Lab notes on a designed minibinder for an Enterobacterales immunity protein

The chemical problem here is a mixed surface. Acidic and basic side chains sit close together on the target, with aromatic and aliphatic residues between them. A binder has to bury the greasy parts without leaving charges unpaired or pressed against their like. The target is an immunity protein from Enterobacterales, and the binder is a 68-residue minibinder.

Target sequence: MIDLDRLAKEENISDVIAFLVRGEGGFGYPQMDRFFSRHNFSVIGNGEFIRVFEQLRQNGIVVWGDKMLVKKGPNWKEPKFVTEKKYGIE

Starting binder sequence: DEENLSESEKEILEYLKRKAKRFRNNPNKRDARLLLRYFKEAGVSIEEYSGYKRFRELIEFLKKIASQ

A model of the two together, with the target as the first chain:
Amino acid sequence: MIDLDRLAKEENISDVIAFLVRGEGGFGYPQMDRFFSRHNFSVIGNGEFIRVFEQLRQNGIVVWGDKMLVKKGPNWKEPKFVTEKKYGIE
Amino acid sequence: DEENLSESEKEILEYLKRKAKRFRNNPNKRDARLLLRYFKEAGVSIEEYSGYKRFRELIEFLKKIASQ
Repeated sequence: MIDLDRLAKEENISDVIAFLVRGEGGFGYPQMDRFFSRHNFSVIGNGEFIRVFEQLRQNGIVVWGDKMLVKKGPNWKEPKFVTEKKYGIE
Repeated sequence: DEENLSESEKEILEYLKRKAKRFRNNPNKRDARLLLRYFKEAGVSIEEYSGYKRFRELIEFLKKIASQ
């Protein structure tokens, strides 16, 4: 079981965003905003989330799907905390 | 009214409600412009939802913030 609060607070938020969109169906931008609002509000409140998301989009890490869905982009890579098996995620 | 929206559309509307609250408390022209751009880029047709009063009102509010 993944400690979402620890993940959201301890990991680089660019890596967390990459993790959230990992599945084939992607992850909705409104749901991503809600995730950080719940688990690490400071990055929403200080503007860091939207700024980091824009960087990931510009760098091809994530791309837009329809209806504000966010999907893996051509430069997407597994987040470091996944490849290092920090939380036991495969 | 809101019952005719798909699940994804309901999530977008709820997201807009949360952002409207935050923009009322702390207006930010640059963030409002970015959000409106994201709707365009993310395939959300504002015209498609213009018949929904709550959605229209939230979008008009964002446009006001973005144009200040």

Every structure and every outcome below is computed, from models of the interface, and none has been measured at the bench. Whether any of these designs really binds is unknown.

In the starting model, binder helix 1 lies against target residues Tyr29 to Arg34, and binder helix 2 covers Ile50, Phe53, Glu54, Arg57 and Trp64. The end of helix 2, the loop after it and helix 3 meet target Lys67 and Met68. The starting design is the first current lead, and each variant is built on the lead of its moment.

The first variant carries one mutation, E41V, in binder helix 2. Placed in the current lead, it is predicted to shift binding to the target unfavorably, and by a large margin. Glu41 forms a salt bridge with target Arg57. Valine has no charge to offer that arginine, which may be part of the cost. The variant's pose is not predicted with confidence, so its new contacts can't be read. The lead stays.

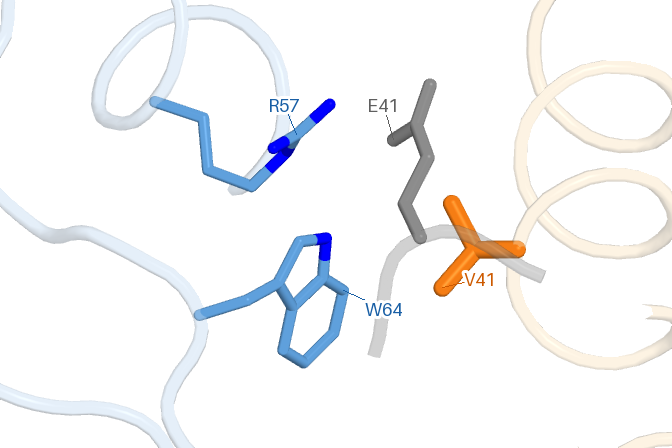
Close-up of E41V, with target residues Arg57 and Trp64 in blue, the old side chain in gray and the new one in orange. Each close-up shows one of several predicted models, with close polar atoms joined by dashes; the text goes by what most predictions agree on, which may be fewer bonds.

The next variant combines R18Q in helix 1 with A42V in helix 2. Modelled in complex with the target, it is seemingly a much weaker binder. Arg18 hydrogen-bonds to the backbone of target Pro30 and pairs with Asp33, though it also sits near the like charge of Arg34. Ala42 packs against Trp64 and Met68, and its backbone bonds with the backbones of Lys67 and Met68. Glutamine loses the positive charge and valine adds bulk, but the model is too uncertain to divide the blame. The lead is unchanged.

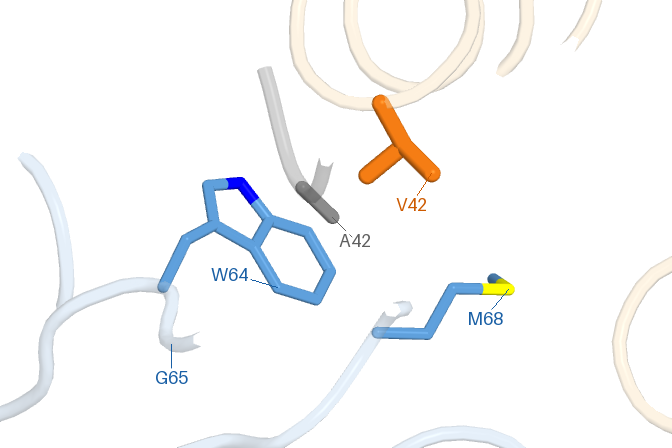
Close-up of A42V, with target residues Trp64, Gly65 and Met68.

Next come R18N and D31M together. With these installed, the binder is expected to prove inferior, by a plain margin. Asparagine, like glutamine, cannot replace the charge that Arg18 sets against target Asp33. Asp31, in helix 2, only grazes target Ile50 in the lead, so its part is harder to guess. No reliable pose comes back, and the lead is kept.

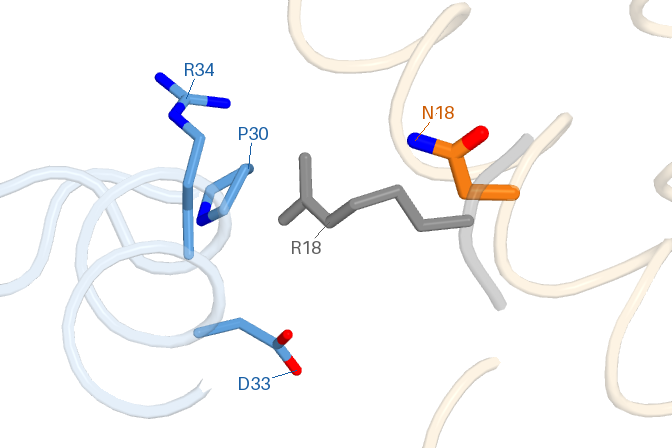
Close-up of R18N, with target residues Pro30, Asp33 and Arg34.

This variant pairs R18V with A42L. The binder bearing them is predicted to engage the target far less tightly than the current lead does. Valine removes the charge facing Asp33, and leucine is much larger than the alanine that sits against Trp64 and Met68. Either could plausibly hurt. The pose is again uncertain, and the lead remains the starting design.

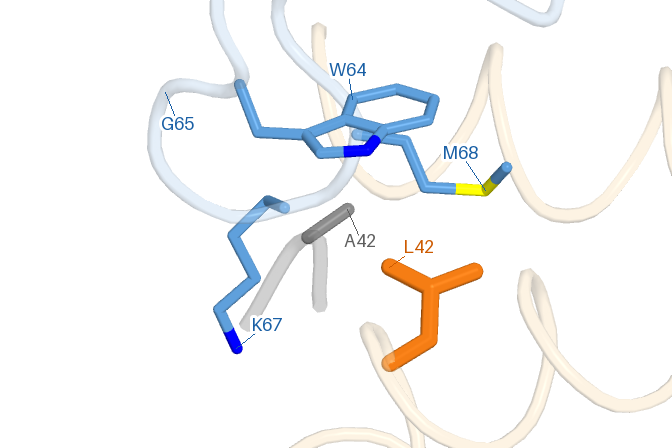
Close-up of A42L, laid onto the earlier design's pose, with target residues Trp64, Gly65, Lys67 and Met68.

A42Q and Y49E are tried together. Placed in the current lead, they are predicted to shift binding unfavorably, to a plain degree. Glutamine is larger and more polar than the alanine it replaces. Tyr49, in helix 3, hydrogen-bonds to target Lys67; glutamate could in principle attract that lysine, yet the pair still loses. Without a dependable pose, the contacts don't say why. The lead stands.

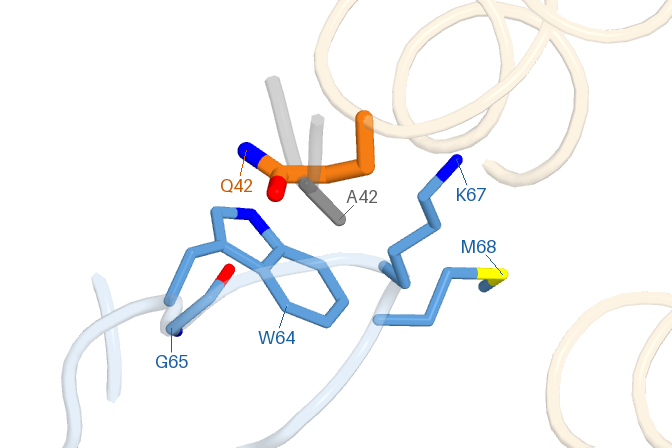
Close-up of A42Q, with target residues Trp64, Gly65, Lys67 and Met68.

Now Y15L, in helix 1, is joined to A42V. Modelled in complex with the target, this variant is seemingly a much weaker binder. Tyr15 rests on target Tyr29, Pro30 and Asp33, and leucine would keep a greasy side chain there while giving up the ring. At 42, valine again puts extra bulk beside Trp64 and Met68. The pose is not trustworthy, so the pair can't be separated here. The lead is not replaced.

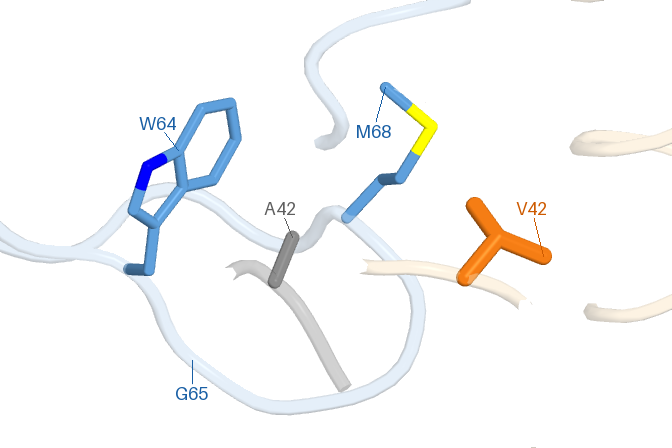
Close-up of A42V, laid onto the earlier design's pose, with target residues Trp64, Gly65 and Met68.

R22K and E48L are the next pair. With them installed, the binder is expected to prove inferior, and by a lot. Arg22, in helix 1, has only slight contact with target Phe41 and Ile44, and lysine keeps its charge. Glu48, in helix 3, makes a salt bridge with target Lys67 that leucine cannot make. That loss is a reasonable suspect, but the uncertain pose leaves it unproven. The lead holds.

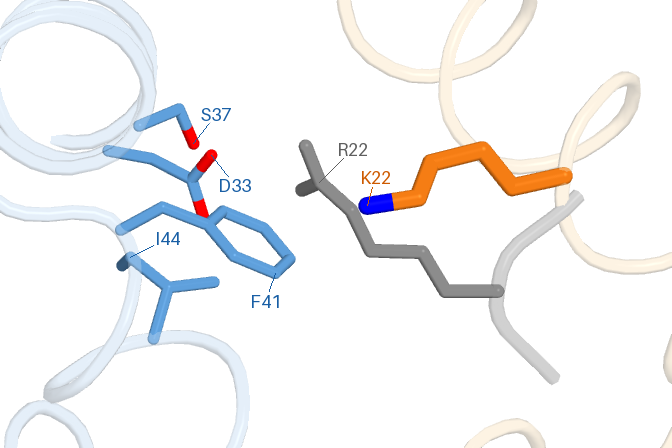
Close-up of R22K, with target residues Asp33, Ser37, Phe41 and Ile44.

Y15L now comes alone. The binder bearing it is predicted to engage the target far more tightly than the current lead does. Leu15 keeps the contacts with target Tyr29, Pro30 and Asp33 and adds Met68. Nearby, Glu11 gains contact with Pro30, while Ile12 gives up Lys67. A compact aliphatic side chain probably suits this greasy patch better than the larger, polar-tipped tyrosine. The result also points to A42V as the burden in the earlier pairing. Y15L is carried forward as the current lead.

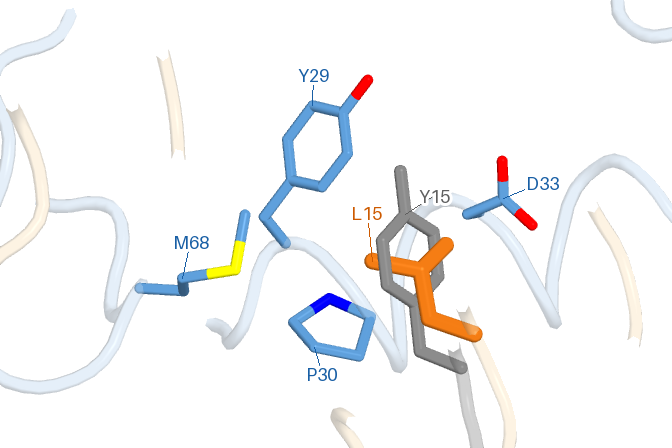
Close-up of Y15L, with target residues Tyr29, Pro30, Asp33 and Met68.

L15E is tested with V44I, a mutation in the loop after helix 2. Placed in the current lead, the pair is predicted to shift binding unfavorably, by a large margin. Glutamate would bring a negative charge to a mostly greasy patch that also holds target Asp33, a likely source of repulsion. Val44 packs on Lys67 and Met68, and isoleucine is only slightly larger. The pose is uncertain and the two are not separated. The Leu15 lead stays.

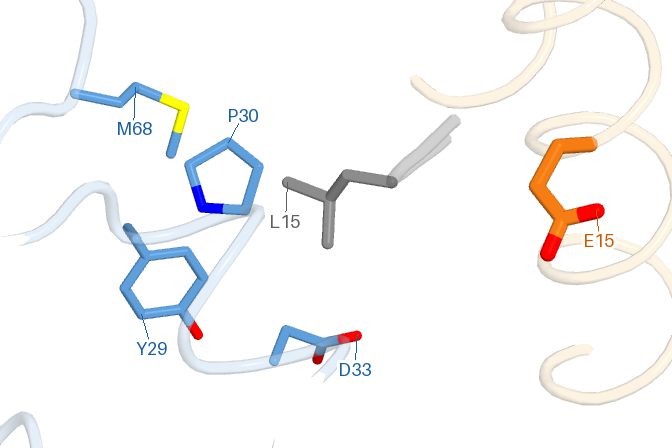
Close-up of L15E, laid onto the earlier design's pose, with target residues Tyr29, Pro30, Asp33 and Met68.

L35V, in helix 2, is combined with V44L. Modelled in complex with the target, the variant is seemingly a weaker binder, to a plain degree. Leu44 still packs on Lys67 and Met68, and Arg22 gains contact with Ile44. Against that, residue 35 loses its light touch on Tyr29 and Ile50, Leu34 leaves Glu54, and Ala42 loses both backbone hydrogen bonds. Those losses fit the prediction, though not which mutation causes them. The lead is unchanged.

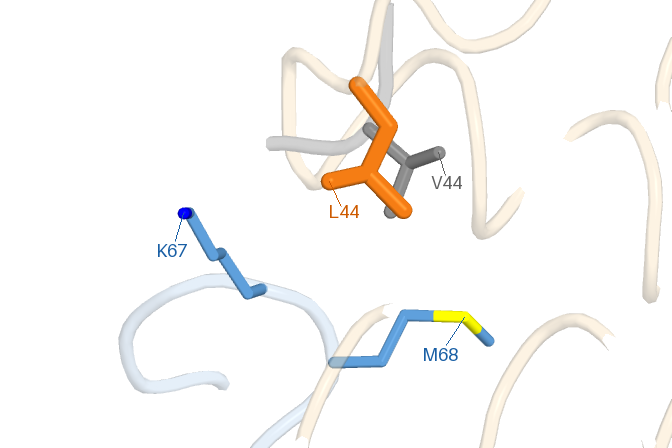
Close-up of V44L, with target residues Lys67 and Met68.

D31Q and L34Q change two neighbors in helix 2. With both installed, the binder is expected to prove roughly equivalent. In this lead Asp31 packs on Ile50 and pairs with Arg51; Gln31 has only faint contacts. Gln34 keeps Ile50 but drops Glu54, and Arg37 loses its salt bridge with Glu54. Arg30 also moves away from the like-charged Arg51, a relief that may offset some of the losses. With no gain predicted, the lead is retained.

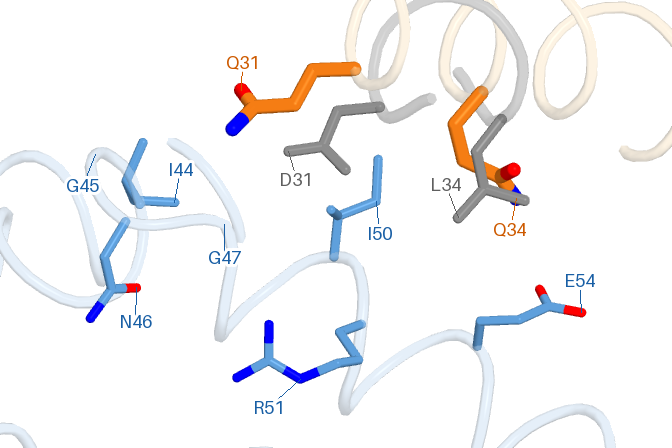
Close-up of D31Q and L34Q, with target residues Ile44, Gly45, Asn46, Gly47, Ile50, Arg51 and Glu54.

E11D, in helix 1, is paired with Y49L, in helix 3. The binder bearing them is predicted to engage the target more tightly than the current lead does, by a plain margin. Asp11 trades the salt bridge with Arg34 for a hydrogen bond to Gln31 and keeps its contact with Pro30. Leu49 gives up the hydrogen bond to Lys67 and has no steady contact with the target. The contacts don't clearly explain the gain, and neither mutation can claim it alone. Both are carried forward in the new current lead.

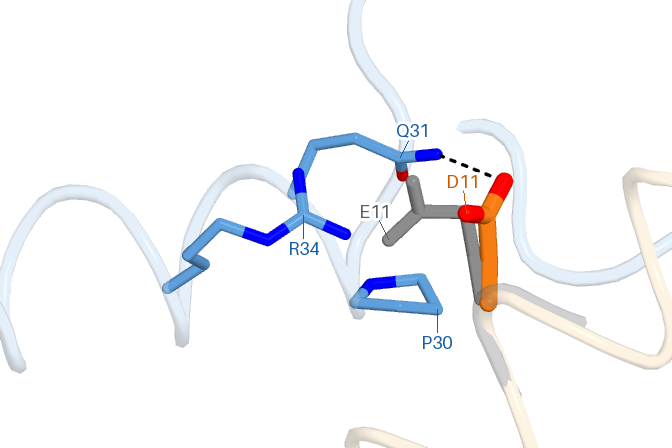
Close-up of E11D, with target residues Pro30, Gln31 and Arg34.

R18D is made alone. Placed in the current lead, it is predicted to shift binding unfavorably, to a plain degree. The arginine's hydrogen bond to the Pro30 backbone and its salt bridge with Asp33 both vanish, and the new aspartate sits near Asp33 with the same charge. Attraction has probably become repulsion. The lead keeps Arg18.

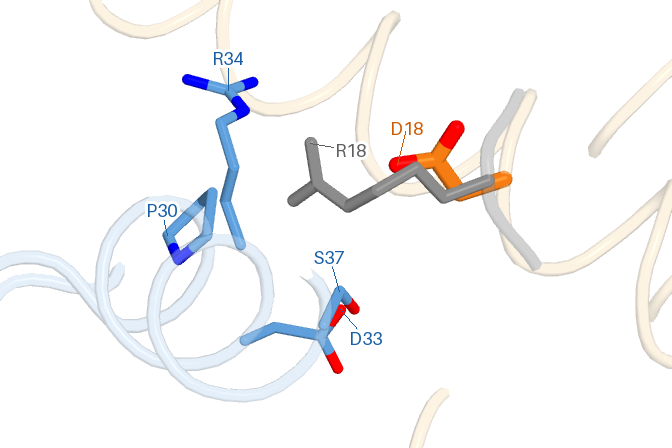
Close-up of R18D, with target residues Pro30, Asp33, Arg34 and Ser37.

E9D, near the start of helix 1, is also made alone. Modelled in complex with the target, the variant is seemingly no different as a binder. Glu9 paired with Lys67 in the starting model, but in this lead it has no steady target contact, and neither does Asp9. A charge-preserving change away from the interface would be expected to matter little. The lead stays as it is.

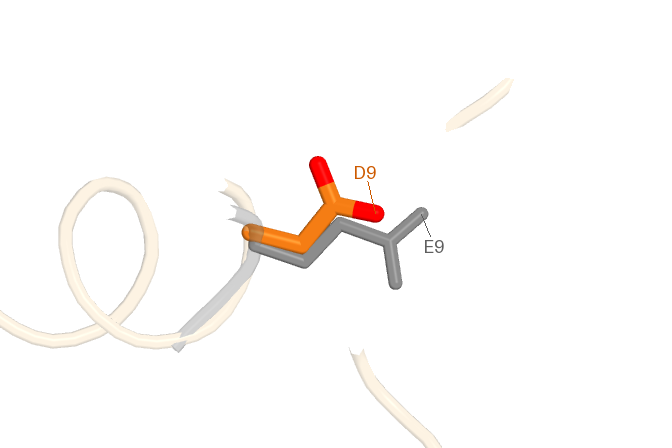
Close-up of E9D, with no target residue close enough to be drawn.

D11V and Y38G come together. With them installed, the binder is expected to prove far inferior. Tyr38, in helix 2, packs on Tyr29, Ile50, Phe53, Glu54 and Trp64 and hydrogen-bonds to Glu54; glycine has no side chain to do any of this. Valine also cannot make Asp11's hydrogen bond to Gln31. The emptied aromatic site is the likelier culprit, but the pose is unreliable and the pair is not separated. The lead is kept.

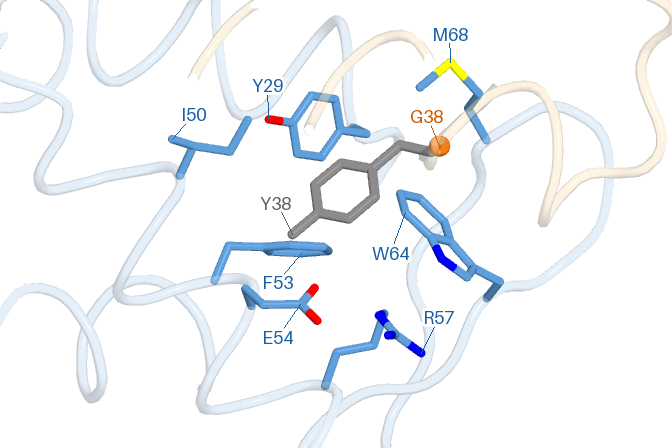
Close-up of Y38G, laid onto the earlier design's pose, with target residues Tyr29, Ile50, Phe53, Glu54, Arg57, Trp64 and Met68.

R22L and E41M are placed together. The binder bearing them is predicted to engage the target more tightly than the current lead does, by a plain margin. Leu22 swaps a hydrogen bond to the Gly45 backbone for packing on Gly45. Met41 gives up the salt bridge with Arg57 and a hydrogen bond to Trp64, but packs on both residues. Methionine's longer side chain may succeed where Val41 did not, although that test used an earlier lead. The gain belongs to the pair, and both mutations enter the current lead.

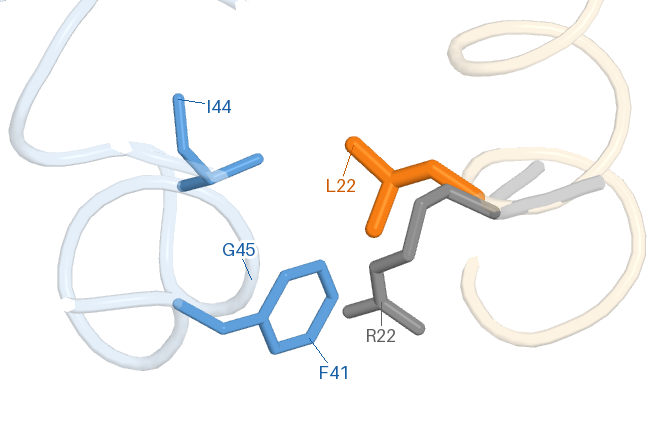
Close-up of R22L, with target residues Phe41, Ile44 and Gly45.

R18L and L34W are tried next. Placed in the current lead, they are predicted to shift binding unfavorably, and strongly. Leucine cannot pair with Asp33, and tryptophan is far bulkier than the Leu34 that packs on Ile50 and Glu54. Both are plausible costs, but no confident model separates them. The lead is not displaced.

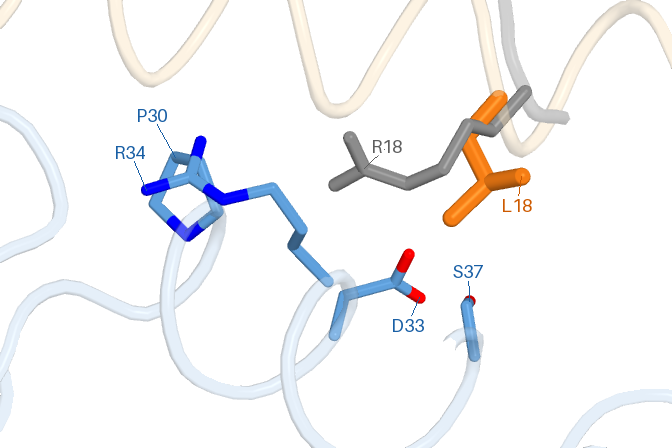
Close-up of R18L, laid onto the earlier design's pose, with target residues Pro30, Asp33, Arg34 and Ser37.

R30E and Y38F, both in helix 2, form the next pair. Modelled in complex with the target, the variant is seemingly no different as a binder. Phe38 keeps all of the tyrosine's packing and loses only the hydrogen bond to Glu54. Glu30 ends the like-charge contact with Arg51, but makes no steady contact of its own. The preserved aromatic packing probably matters most. The lead remains.

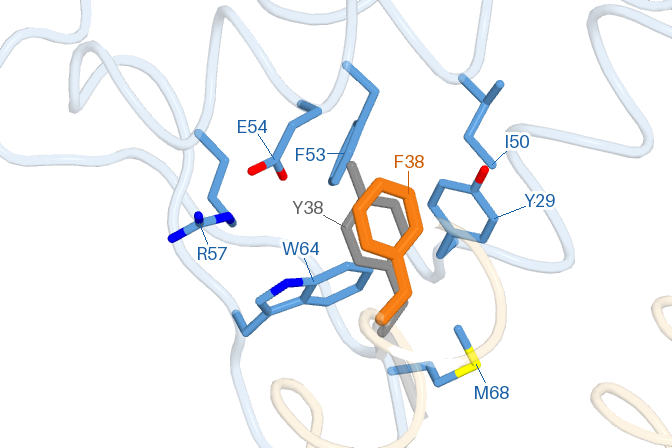
Close-up of Y38F, with target residues Tyr29, Ile50, Phe53, Glu54, Arg57, Trp64 and Met68.

Y38F returns, this time with K19R in helix 1. With both installed, the binder is expected to prove equivalent. Arg19 keeps the salt bridge with Asp33, and Phe38 again keeps its packing without the hydrogen bond. Ile12 gains Met68 and Leu22 gains Ile44, while Ala42 loses one backbone hydrogen bond, to Met68. Like charge replaces like and ring replaces ring, which fits a level result. The lead is unchanged.

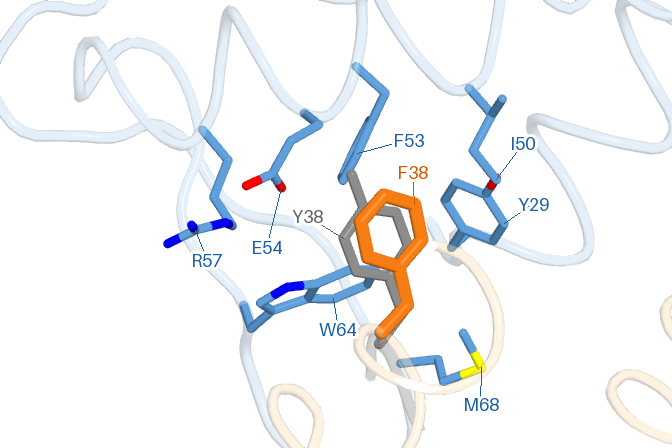
Close-up of Y38F, with target residues Tyr29, Ile50, Phe53, Glu54, Arg57, Trp64 and Met68.

The overall best design is therefore the lead that carries E11D, Y15L, R22L, E41M and Y49L. It is predicted to bind far more tightly than the starting design.

Final binder sequence: DEENLSESEKDILELLKRKAKLFRNNPNKRDARLLLRYFKMAGVSIEELSGYKRFRELIEFLKKIASQ

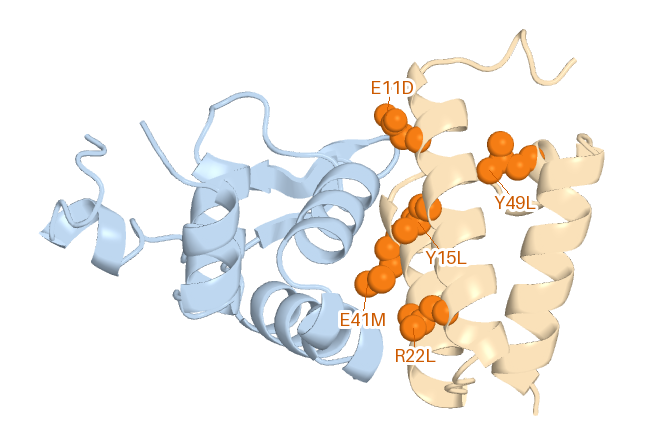
The whole final complex, with the target in pale blue, the binder in pale orange and the side chains that differ from the start as orange spheres.

For this target, the predictions favor a binder with a greasy center and a few well-placed charges. Position 15 wants a compact aliphatic side chain against Tyr29, Pro30, Asp33 and Met68: leucine alone beats tyrosine, and glutamate fares badly, though only in a pair. Position 18 wants arginine, for Asp33 and the Pro30 backbone. All five replacements tried there lose, and aspartate does so alone. Position 19 accepts either lysine or arginine opposite Asp33.

Position 38 wants an aromatic ring against Ile50, Phe53 and Trp64. Phenylalanine holds level in two pairs, so the hydroxyl looks dispensable, while glycine appears costly. Position 42 is best left as alanine beside Trp64 and Met68, since valine, leucine and glutamine all sit in losing pairs. At 41, methionine is favored over valine for covering Arg57 and Trp64, with the caution that it arrived alongside R22L. Aspartate at 11 and leucine at 49 are supported only as a pair.

What to avoid is negative charge near Asp33, added bulk at 42 and the loss of the ring at 38. Valine at 44 is also the safer choice, since both larger replacements came in losing pairs. Positions 9, 30, 31 and 34 look more forgiving of the milder changes, though tryptophan at 34 appears only in a losing pair.